Substitutions in a minibinder against a DUF3347 protein

The target is a DUF3347 domain-containing protein from Algoriphagus.

Target sequence: MRKSIFLIIGFFNFAFCFGQSDYVILSDQKRIDELISSKNIVEKSAKTVNLTKKEINLLEKLLKQSIDNYNDKLSESSKNYGRSEQFIELYQIKELKNYMVQYVPYLNDEGQKEVWINGFCNHAEPNWKTQIIYYLDGGNCVFNIRINLTTKKCLSIKTNNIA

Starting binder: MDEEKAIRELFKEFEELKEKMKKSGLEDLEEEVEELFEEVQKLYDAYEENGGDVDPEEAVDRFQLGLFQLQQQVENYMEEKREKKKKK

Modelled complex:
């Protein structure tokens, strides 16, 4: 009975950690060079780097915190112009389980690990495990986030606009 | 609905943000923030140029998002600068 209760509590904590979307890590220089060329990251000399399991766990925590903070600020901002429901519906980042997610880790000029994150809600992209999937619109169906794992800060967070 | 008034208020906030960035020594923004700034400016210019042919509700929604995201980027950049100074 005591061990069963402990296991249930441990399972709930574990389940919260695994409530994340499907993801892939694209740890290669070609993806980083592509992001530099498309101006998705500012670091002109960024180099590929791998993520450890501990760093992935940290990243997932920071990602959730960044989205929650973004959504809270978006909701507060939406009240300014009498359009809150429409604005939120278009641009609030939904639960991560609704997205396919790509992580592109790199080293910045200071040797710190940063991750560029691409989330999108279209599950029919056959090459998403090897190629960055780019969309020009779609509102909150697409988000991009940059996180520094050393400082534990969200550097940028945005969705696309609508068409 | 008074979308033209909403656009004017959004533009005023945009101009105030530009002045804040100038006073804070952020004129040489990182390329990402500068590109977002230009995107917001393009949305405003397109609305002014195409007034009667642009859906005002759509223009408000797009400009409001752009300005919100720019404000978040500038705040993040300023916070990162402050954190780097503390580590010295």
């Amino acid at each position: 009975m005591r061990k069963s209760i402990f296991l249930i509590i441990g399972f709930f904590n574990f389940a919260f950690c695994f409530g994340q979307s499907d993801y892939v890590i694209l740890s290669d220089q070609k993806r980083i060079d592509e992001l530099i060329s498309s101006k998705n990251i500012v670091e002109k000399s960024a180099k590929t780097v791998n993520l450890t399991k501990k760093e992935i766990n940290l990243l997932e925590k920071l990602l959730k915190q960044s989205i929650d903070n973004y959504n809270d600020k978006l909701s507060e901002s939406s009240k300014n112009y009498g359009r809150s429901e429409q604005f939120i519906e278009l641009y609030q980042i939904k639960e991560l389980k609704n997205y396919m997610v790509q992580y592109v880790p790199y080293l910045n000029d200071e040797g710190q690990k940063e991750v560029w994150i691409n989330g999108f809600c279209n599950h029919a992209e056959p090459n998403w495990k090897t190629q960055i999937i780019y969309y020009l619109d779609g509102g909150n169906c697409v988000f991009n986030i940059r996180i520094n794992l050393t400082t534990k800060k969200c550097l940028s967070i945005k969705t696309n606009n609508i068409a | 609905m008074d979308e033209e008034k909403a656009i004017r208020e959004l533009f005023k906030e945009f101009e105030e943000l530009k002045e804040k960035m100038k006073k804070s020594g952020l004129e040489d923004l990182e390329e990402e923030v500068e590109e977002l700034f230009e995107e917001v400016q393009k949305l405003y210019d397109a609305y002014e140029e195409n007034g009667g042919d642009v859906d005002p509700e759509e223009a408000v929604d797009r400009f409001q998002l752009g300005l919100f995201q720019l404000q978040q980027q500038v705040e993040n950049y300023m916070e990162e600068k402050r954190e780097k100074k503390k580590k010295k």

Every structure here, and the effect of every sequence change, is inferred from computer prediction rather than measured.

1. Would R62F be likely to compromise the binder's hold on the target? Prediction: yes, the hold probably weakens. R62, in the binder's third helix, hydrogen-bonds to the backbone of the target's I162. Phenylalanine can rest against the target's N161, but its ring cannot make that bond, which may explain the loss. The starting design remains the running best.

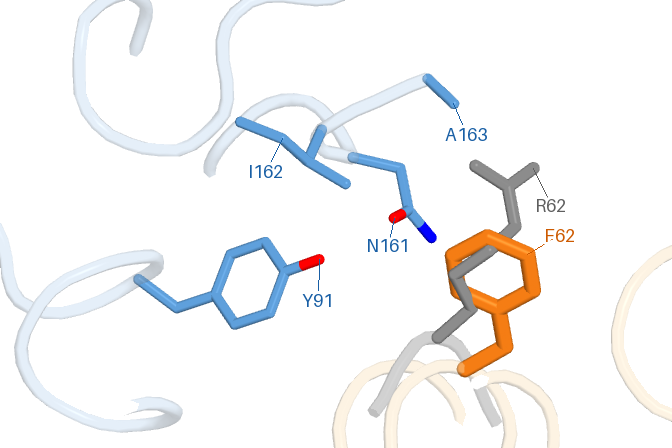
R62F near the target's N161 and I162, with the old side chain gray, the new one orange and target residues blue. Only one of the repeated predictions is pictured each time, with dashes for its possible hydrogen bonds; the text goes by what most predictions agree on, which may be fewer bonds.

2. Can you tell me whether L65E improves affinity for the target? Prediction: no, affinity drops sharply. L65, also in helix 3, nestles against the target's F87, Y91 and N161. With glutamate there, the binder cannot be placed on the target with any certainty. A reasonable inference is that this largely aromatic patch resists burying a charge.

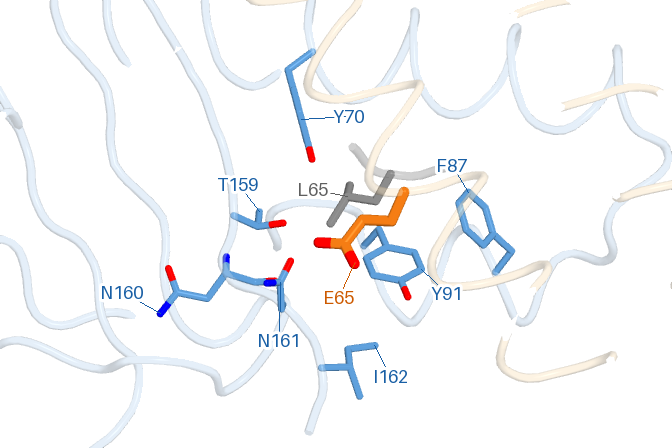
L65E with the target's F87, Y91 and N161.

3. How does the mutant with Q69Y and E83W fare against the running best? Prediction: it fares worse. In helix 3, Y69 preserves the glutamine's contact with the target's K158 and its hydrogen bond to the T159 backbone, and adds contact with Y70 and further bonding to T159. W83 gives up the glutamate's contact with the target's K153 and finds no replacement. Removing an acid beside a lysine could be the cost, but neither substitution is tested alone.

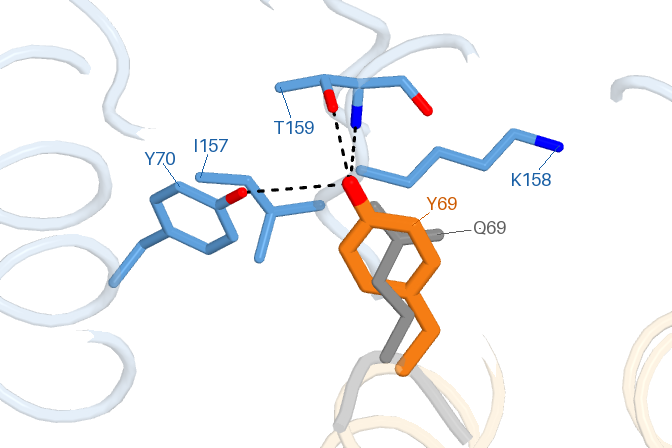
Q69Y with the target's Y70, K158 and T159.

4. Is E57N worth making? Prediction: not for binding, where no real change is expected. E57, in helix 3, only grazes the target's R83 and Q86. Asparagine lies against R83 and hydrogen-bonds to it, while the binder's E80 comes close to the like charge of the target's E114. These effects may cancel, or may both be minor. The substitution is not kept.

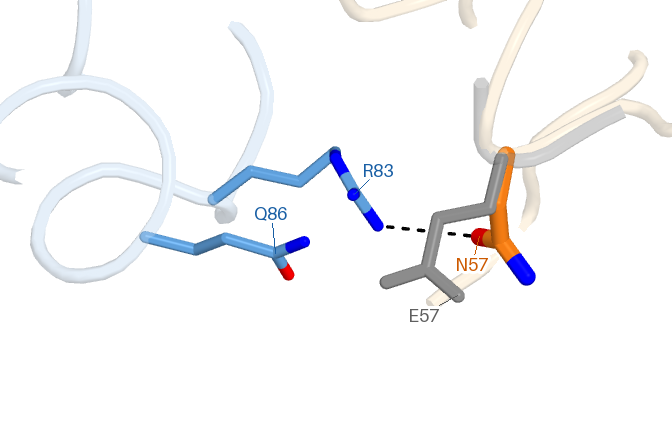
E57N with the target's R83 and Q86.

5. Would E32R loosen the binder's grip? Prediction: yes, it probably would. E32, in helix 2, forms a salt bridge with the target's R146 and a hydrogen bond with S156. Arginine loses both and puts a positive charge beside R146, and the binder's E31 also loses its packing against the target's K39. Turning attraction into repulsion is the likely cause.

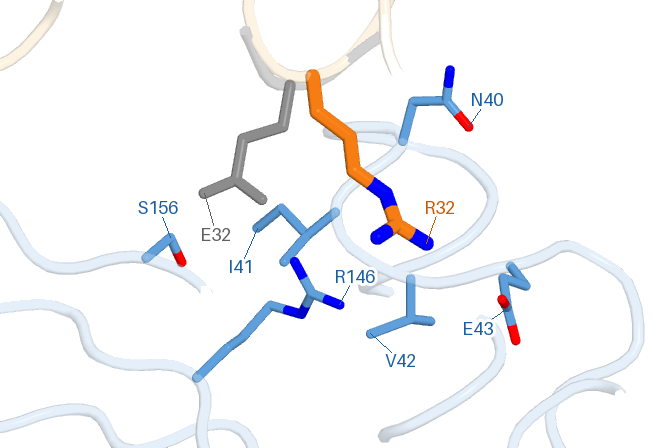
E32R with the target's R146 and S156.

6. Do L10V and F68T together improve affinity? Prediction: no, affinity falls steeply. L10, in helix 1, leans on the target's Y81, while F68, in helix 3, spreads across Y70, K73, L74 and S77 of a target helix. Both replacements are smaller, and the mutant has no reliable bound arrangement. Lost nonpolar surface is a plausible reason, though the two shares cannot be separated here.

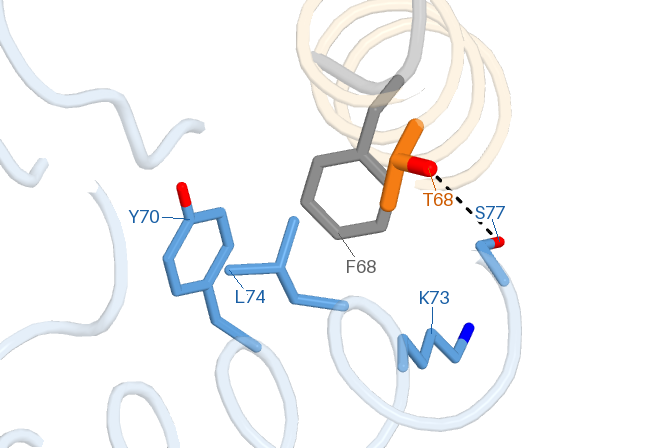
F68T with the target's Y70, K73, L74 and S77.

7. How does the mutant with L10V and L65I compare with the running best? Prediction: it does worse. V10 falls short of the target's Y81, and I65 keeps F87 and Y91 but loses N161. The binder's E13 moves against Y81, but its R62 and Q69 lose their hydrogen bonds to the target's backbone. Since this mutant still docks, L10V alone probably does not account for the collapse in mutant 6, which points toward a role for F68T.

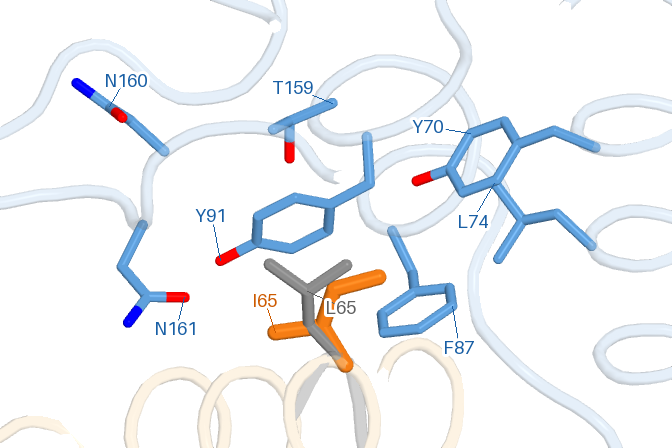
L65I with the target's F87, Y91 and N161.

8. What about Q69D: is it worth it? Prediction: probably not, as binding is expected to fall. Q69 lies along the target's K158 and bonds to the T159 backbone, whereas aspartate scarcely reaches that strand. Other hydrogen bonds go too, from the binder's E32 to the target's S156 and from R62 to the target's I162. Reach and a hydrogen-bond donor seem to matter more here than a negative charge near a lysine.

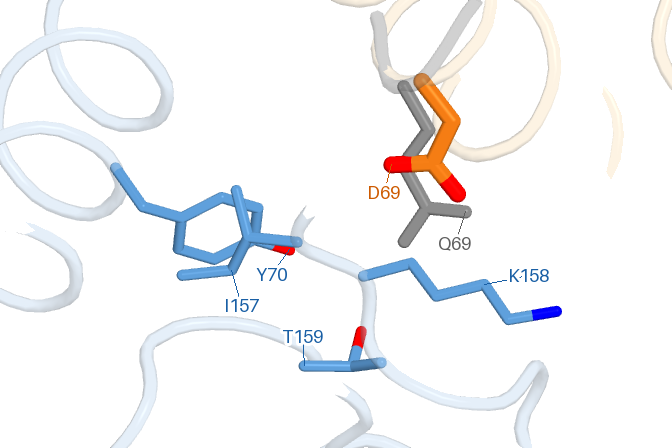
Q69D with the target's Y70, I157, K158 and T159.

9. Is E13D likely to compromise the hold on the target? Prediction: unlikely; the hold probably tightens. In helix 1, the shorter aspartate retains the hydrogen bond to the target's Y81 and also fits against that residue. The backbones of the binder's D61 and R62 gain hydrogen bonds to the target's Y91 and N161, so the shorter link may let the whole binder settle more snugly. This mutant becomes the running best.

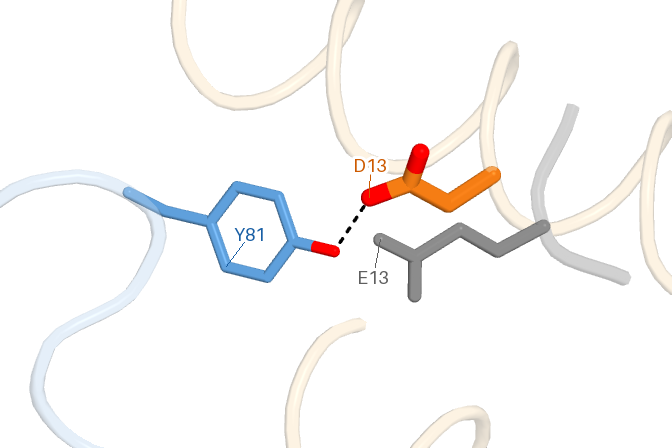
E13D with the target's Y81.

10. Could you say whether E58M with F68I raises affinity? Prediction: no, affinity is about steady. At the near end of helix 3, methionine rests on the target's A163, which glutamate only brushed. I68 holds on to the target's Y70, L74 and S77 but lets go of K73 and F87. Either a gain offsets a loss, or isoleucine is an adequate nonpolar stand-in in this setting. Neither substitution is carried forward.

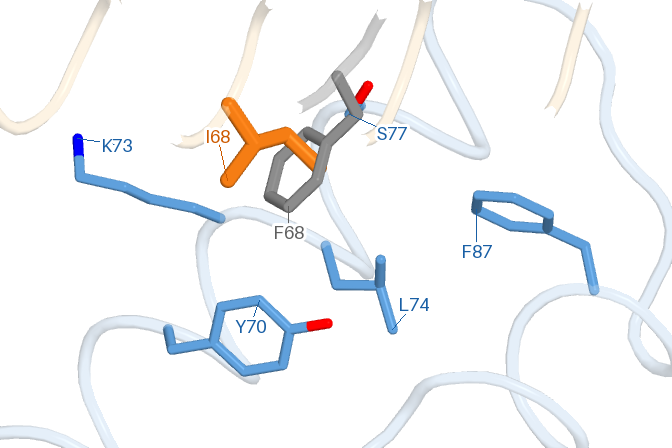
F68I with the target's Y70, K73, L74, S77 and F87.

11. How does the mutant with Q64F and N76F fare against the running best? Prediction: it fares better. Both positions are in helix 3. Q64 touches the target's Y81 and F87, and F64 extends that contact to L74, S77 and S78. N76 hardly meets the target's L155 and S156, whereas F76 covers the strand from C154 to I157. The binder's Q69 also gains hydrogen bonds to the target's Y70 and T159, though the backbone bonds gained in mutant 9 disappear. The rings probably bury surface that the amides left open, but the credit belongs to the pair. Both join the running best.

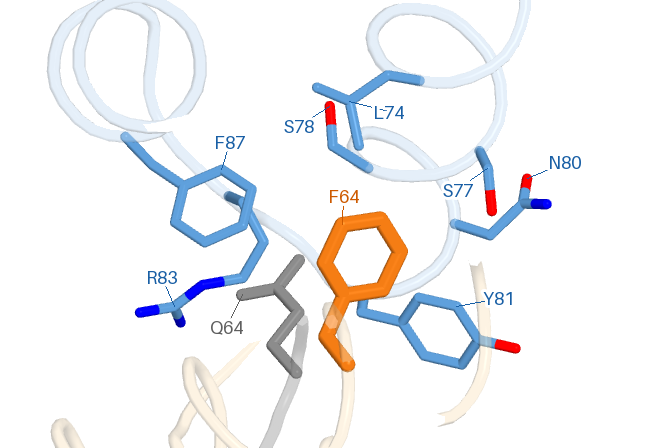
Q64F with the target's L74, S77, S78, Y81 and F87.

12. Are D13S and D61E worth making together? Prediction: probably not; weaker binding is expected. S13 still hydrogen-bonds to the target's Y81 but no longer fits against it. D61, in helix 3, forms a salt bridge with the target's R83 and touches F87 and Y91, and of these E61 retains only F87. Keeping the charge evidently does not guarantee keeping the salt bridge, although either substitution could cause the decline.

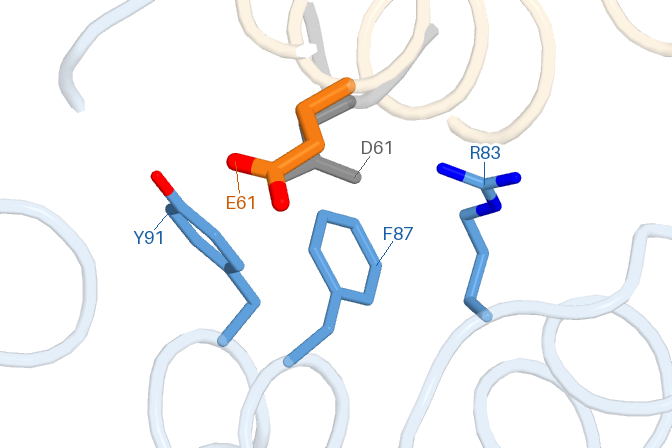
D61E with the target's R83, F87 and Y91.

13. Would E3K weaken the hold on the target? Prediction: yes, most likely. E3, early in helix 1, makes only fleeting contact with the target's R83, and lysine has no lasting partner. The binder's E57 picks up a salt bridge to R83, while Q69 loses a hydrogen bond to the target's T159. The direct contacts explain little, though a positive charge near R83 may be unfavorable even at a distance.

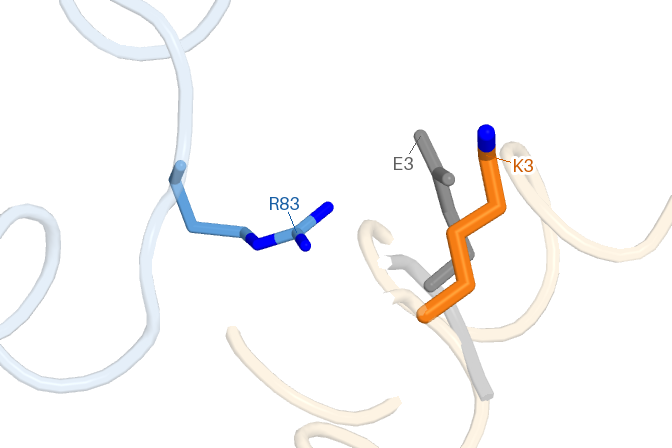
E3K with the target's R83.

14. Can you tell me whether F68I with F76Y improves affinity? Prediction: no, it drops a long way. Y76 covers the same target stretch as phenylalanine, C154 to I157. I68 keeps the target's L74 and S77 but shifts from Y70 and K73 toward Y81 and F87, and the binder's F64 loses L74 and S77. F68I was tolerated in mutant 10, alongside E58M and before F64 and F76 arrived. The trouble may therefore lie in its new neighbors, in the tyrosine's hydroxyl, or in both.

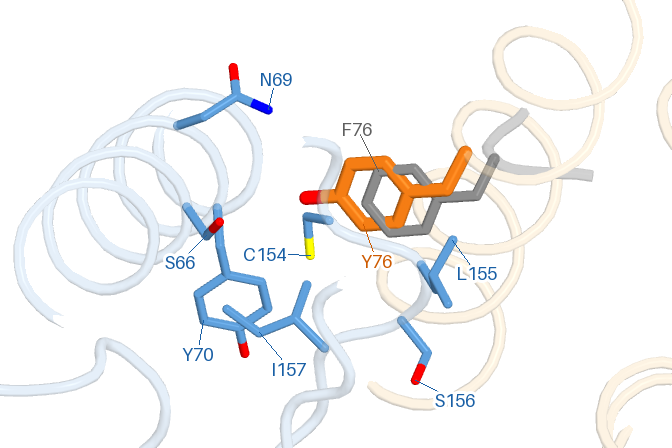
F76Y with the target's C154, L155, S156 and I157.

15. How does the mutant with E30V and Q73D measure up to the running best? Prediction: it comes out worse. E30, in the loop before helix 2, touches the target's V42, and valine loses that contact. Q73, in helix 3, lies against the target's S156 and bonds to the L155 backbone, while aspartate only skims S156. As at position 69, a short acid seems a poor match for the strand, though E30V may contribute.

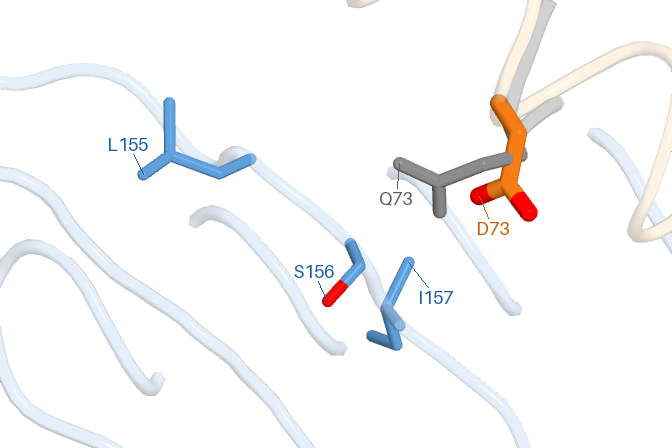
Q73D with the target's L155, S156 and I157.

16. What about L10D with E57Q: worth it? Prediction: probably not, since binding is expected to fall a great deal. D10 trades leucine's contact with the target's Y81 for a salt bridge with R83, and the binder's E9 also leaves Y81. Q57 loses a marginal contact with R83. Because an amide at 57 was harmless in mutant 4, L10D is the likelier cause, suggesting that a salt bridge cannot replace nonpolar cover for Y81.

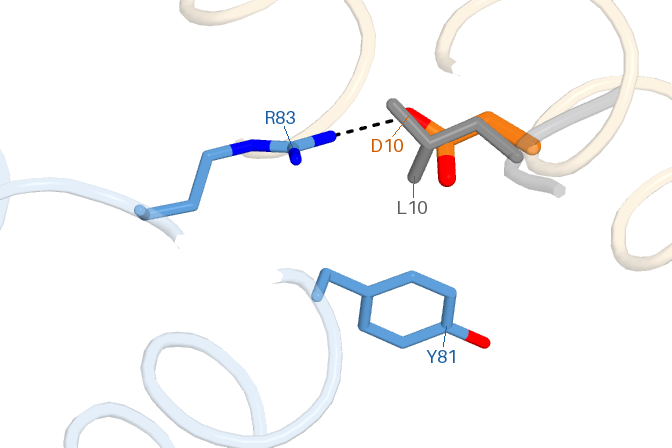
L10D with the target's Y81 and R83.

17. Would F63L and L65M together compromise the hold? Prediction: unlikely; it should tighten. Position 63, in helix 3, has no lasting target contact with either side chain. In the running best, L65 touches only the target's Y91, whereas M65 reaches L74, F87, Y91 and N161. Methionine's longer, flexible chain probably fills this hollow better, although F63L could help from within the binder. Both substitutions enter the running best.

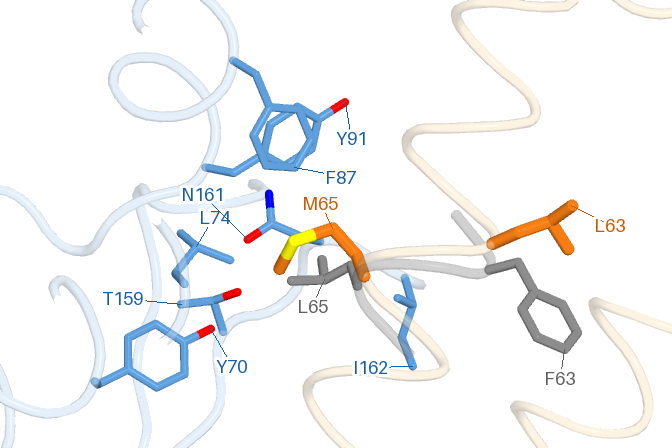
L65M, made together with F63L, with the target's L74, F87, Y91 and N161.

18. Do V60D and M65L improve affinity for the target? Prediction: no, affinity falls sharply. In helix 3, D60 replaces valine's packing against the target's R83 with a salt bridge. L65 again reaches only the target's Y91, and the binder's D61 loses its contact with that residue. The result fits a preference for methionine at 65, but V60D may add to the loss. Once more, a new salt bridge to R83 does not rescue a mutant that gives up packing.

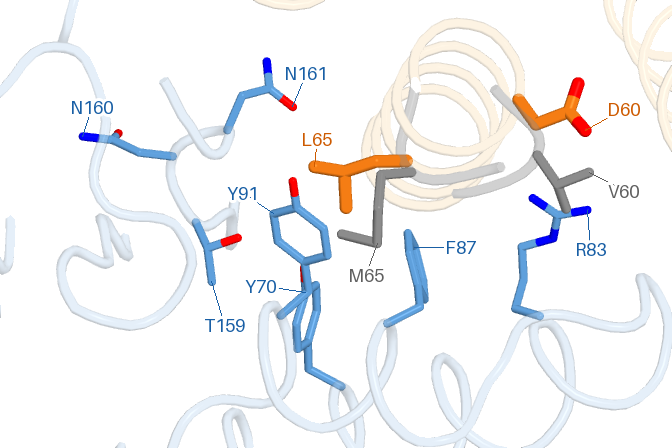
M65L and V60D with the target's R83, F87, Y91 and N161.

The best design overall is mutant 17, which carries E13D, F63L, Q64F, L65M and N76F. Its modelled interface is confident, and it is predicted to bind far better than the starting design.

Final binder: MDEEKAIRELFKDFEELKEKMKKSGLEDLEEEVEELFEEVQKLYDAYEENGGDVDPEEAVDRLFMGLFQLQQQVEFYMEEKREKKKKK

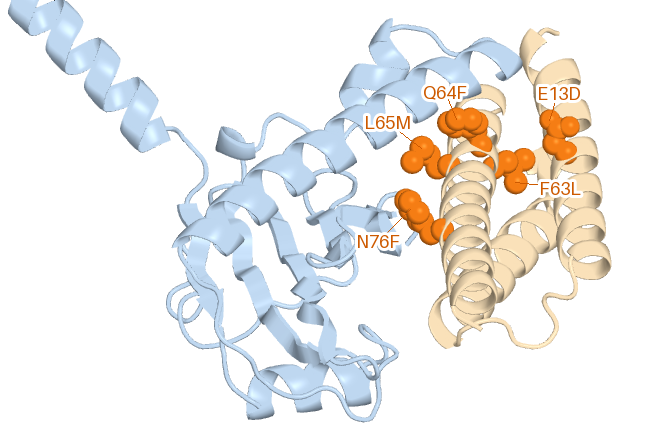
The whole final complex, with the target pale blue, the binder pale orange and the side chains that differ from the start as orange spheres.

What, then, does this target want from a binder? The predictions favor large nonpolar side chains along helix 3. The binder's F64, M65 and F68 cover the target surface formed by Y70, L74, S77, Y81, F87 and Y91, and F76 covers the strand from C154 to I157. Most of the evidence for these comes from paired substitutions, so it supports the combination more firmly than any one residue.

Around that core, the predictions favor leucine at binder position 10 and aspartate at 13, both against the target's Y81. They favor glutamines at 69 and 73, long enough to reach the target's strand. They also favor well-placed acids: the binder's E32 pairs with the target's R146, D61 with R83, E75 with K73, and E79 and E83 with K153, though only position 32 is tested alone.

The predictions disfavor a charge at binder position 65, smaller side chains at 10, a small polar one at 68, and short acids at 69 and 73. They also disfavor positive charges facing the target's R146 or R83, an aromatic ring in place of the binder's R62, and trading nonpolar contact for a salt bridge to the target's R83.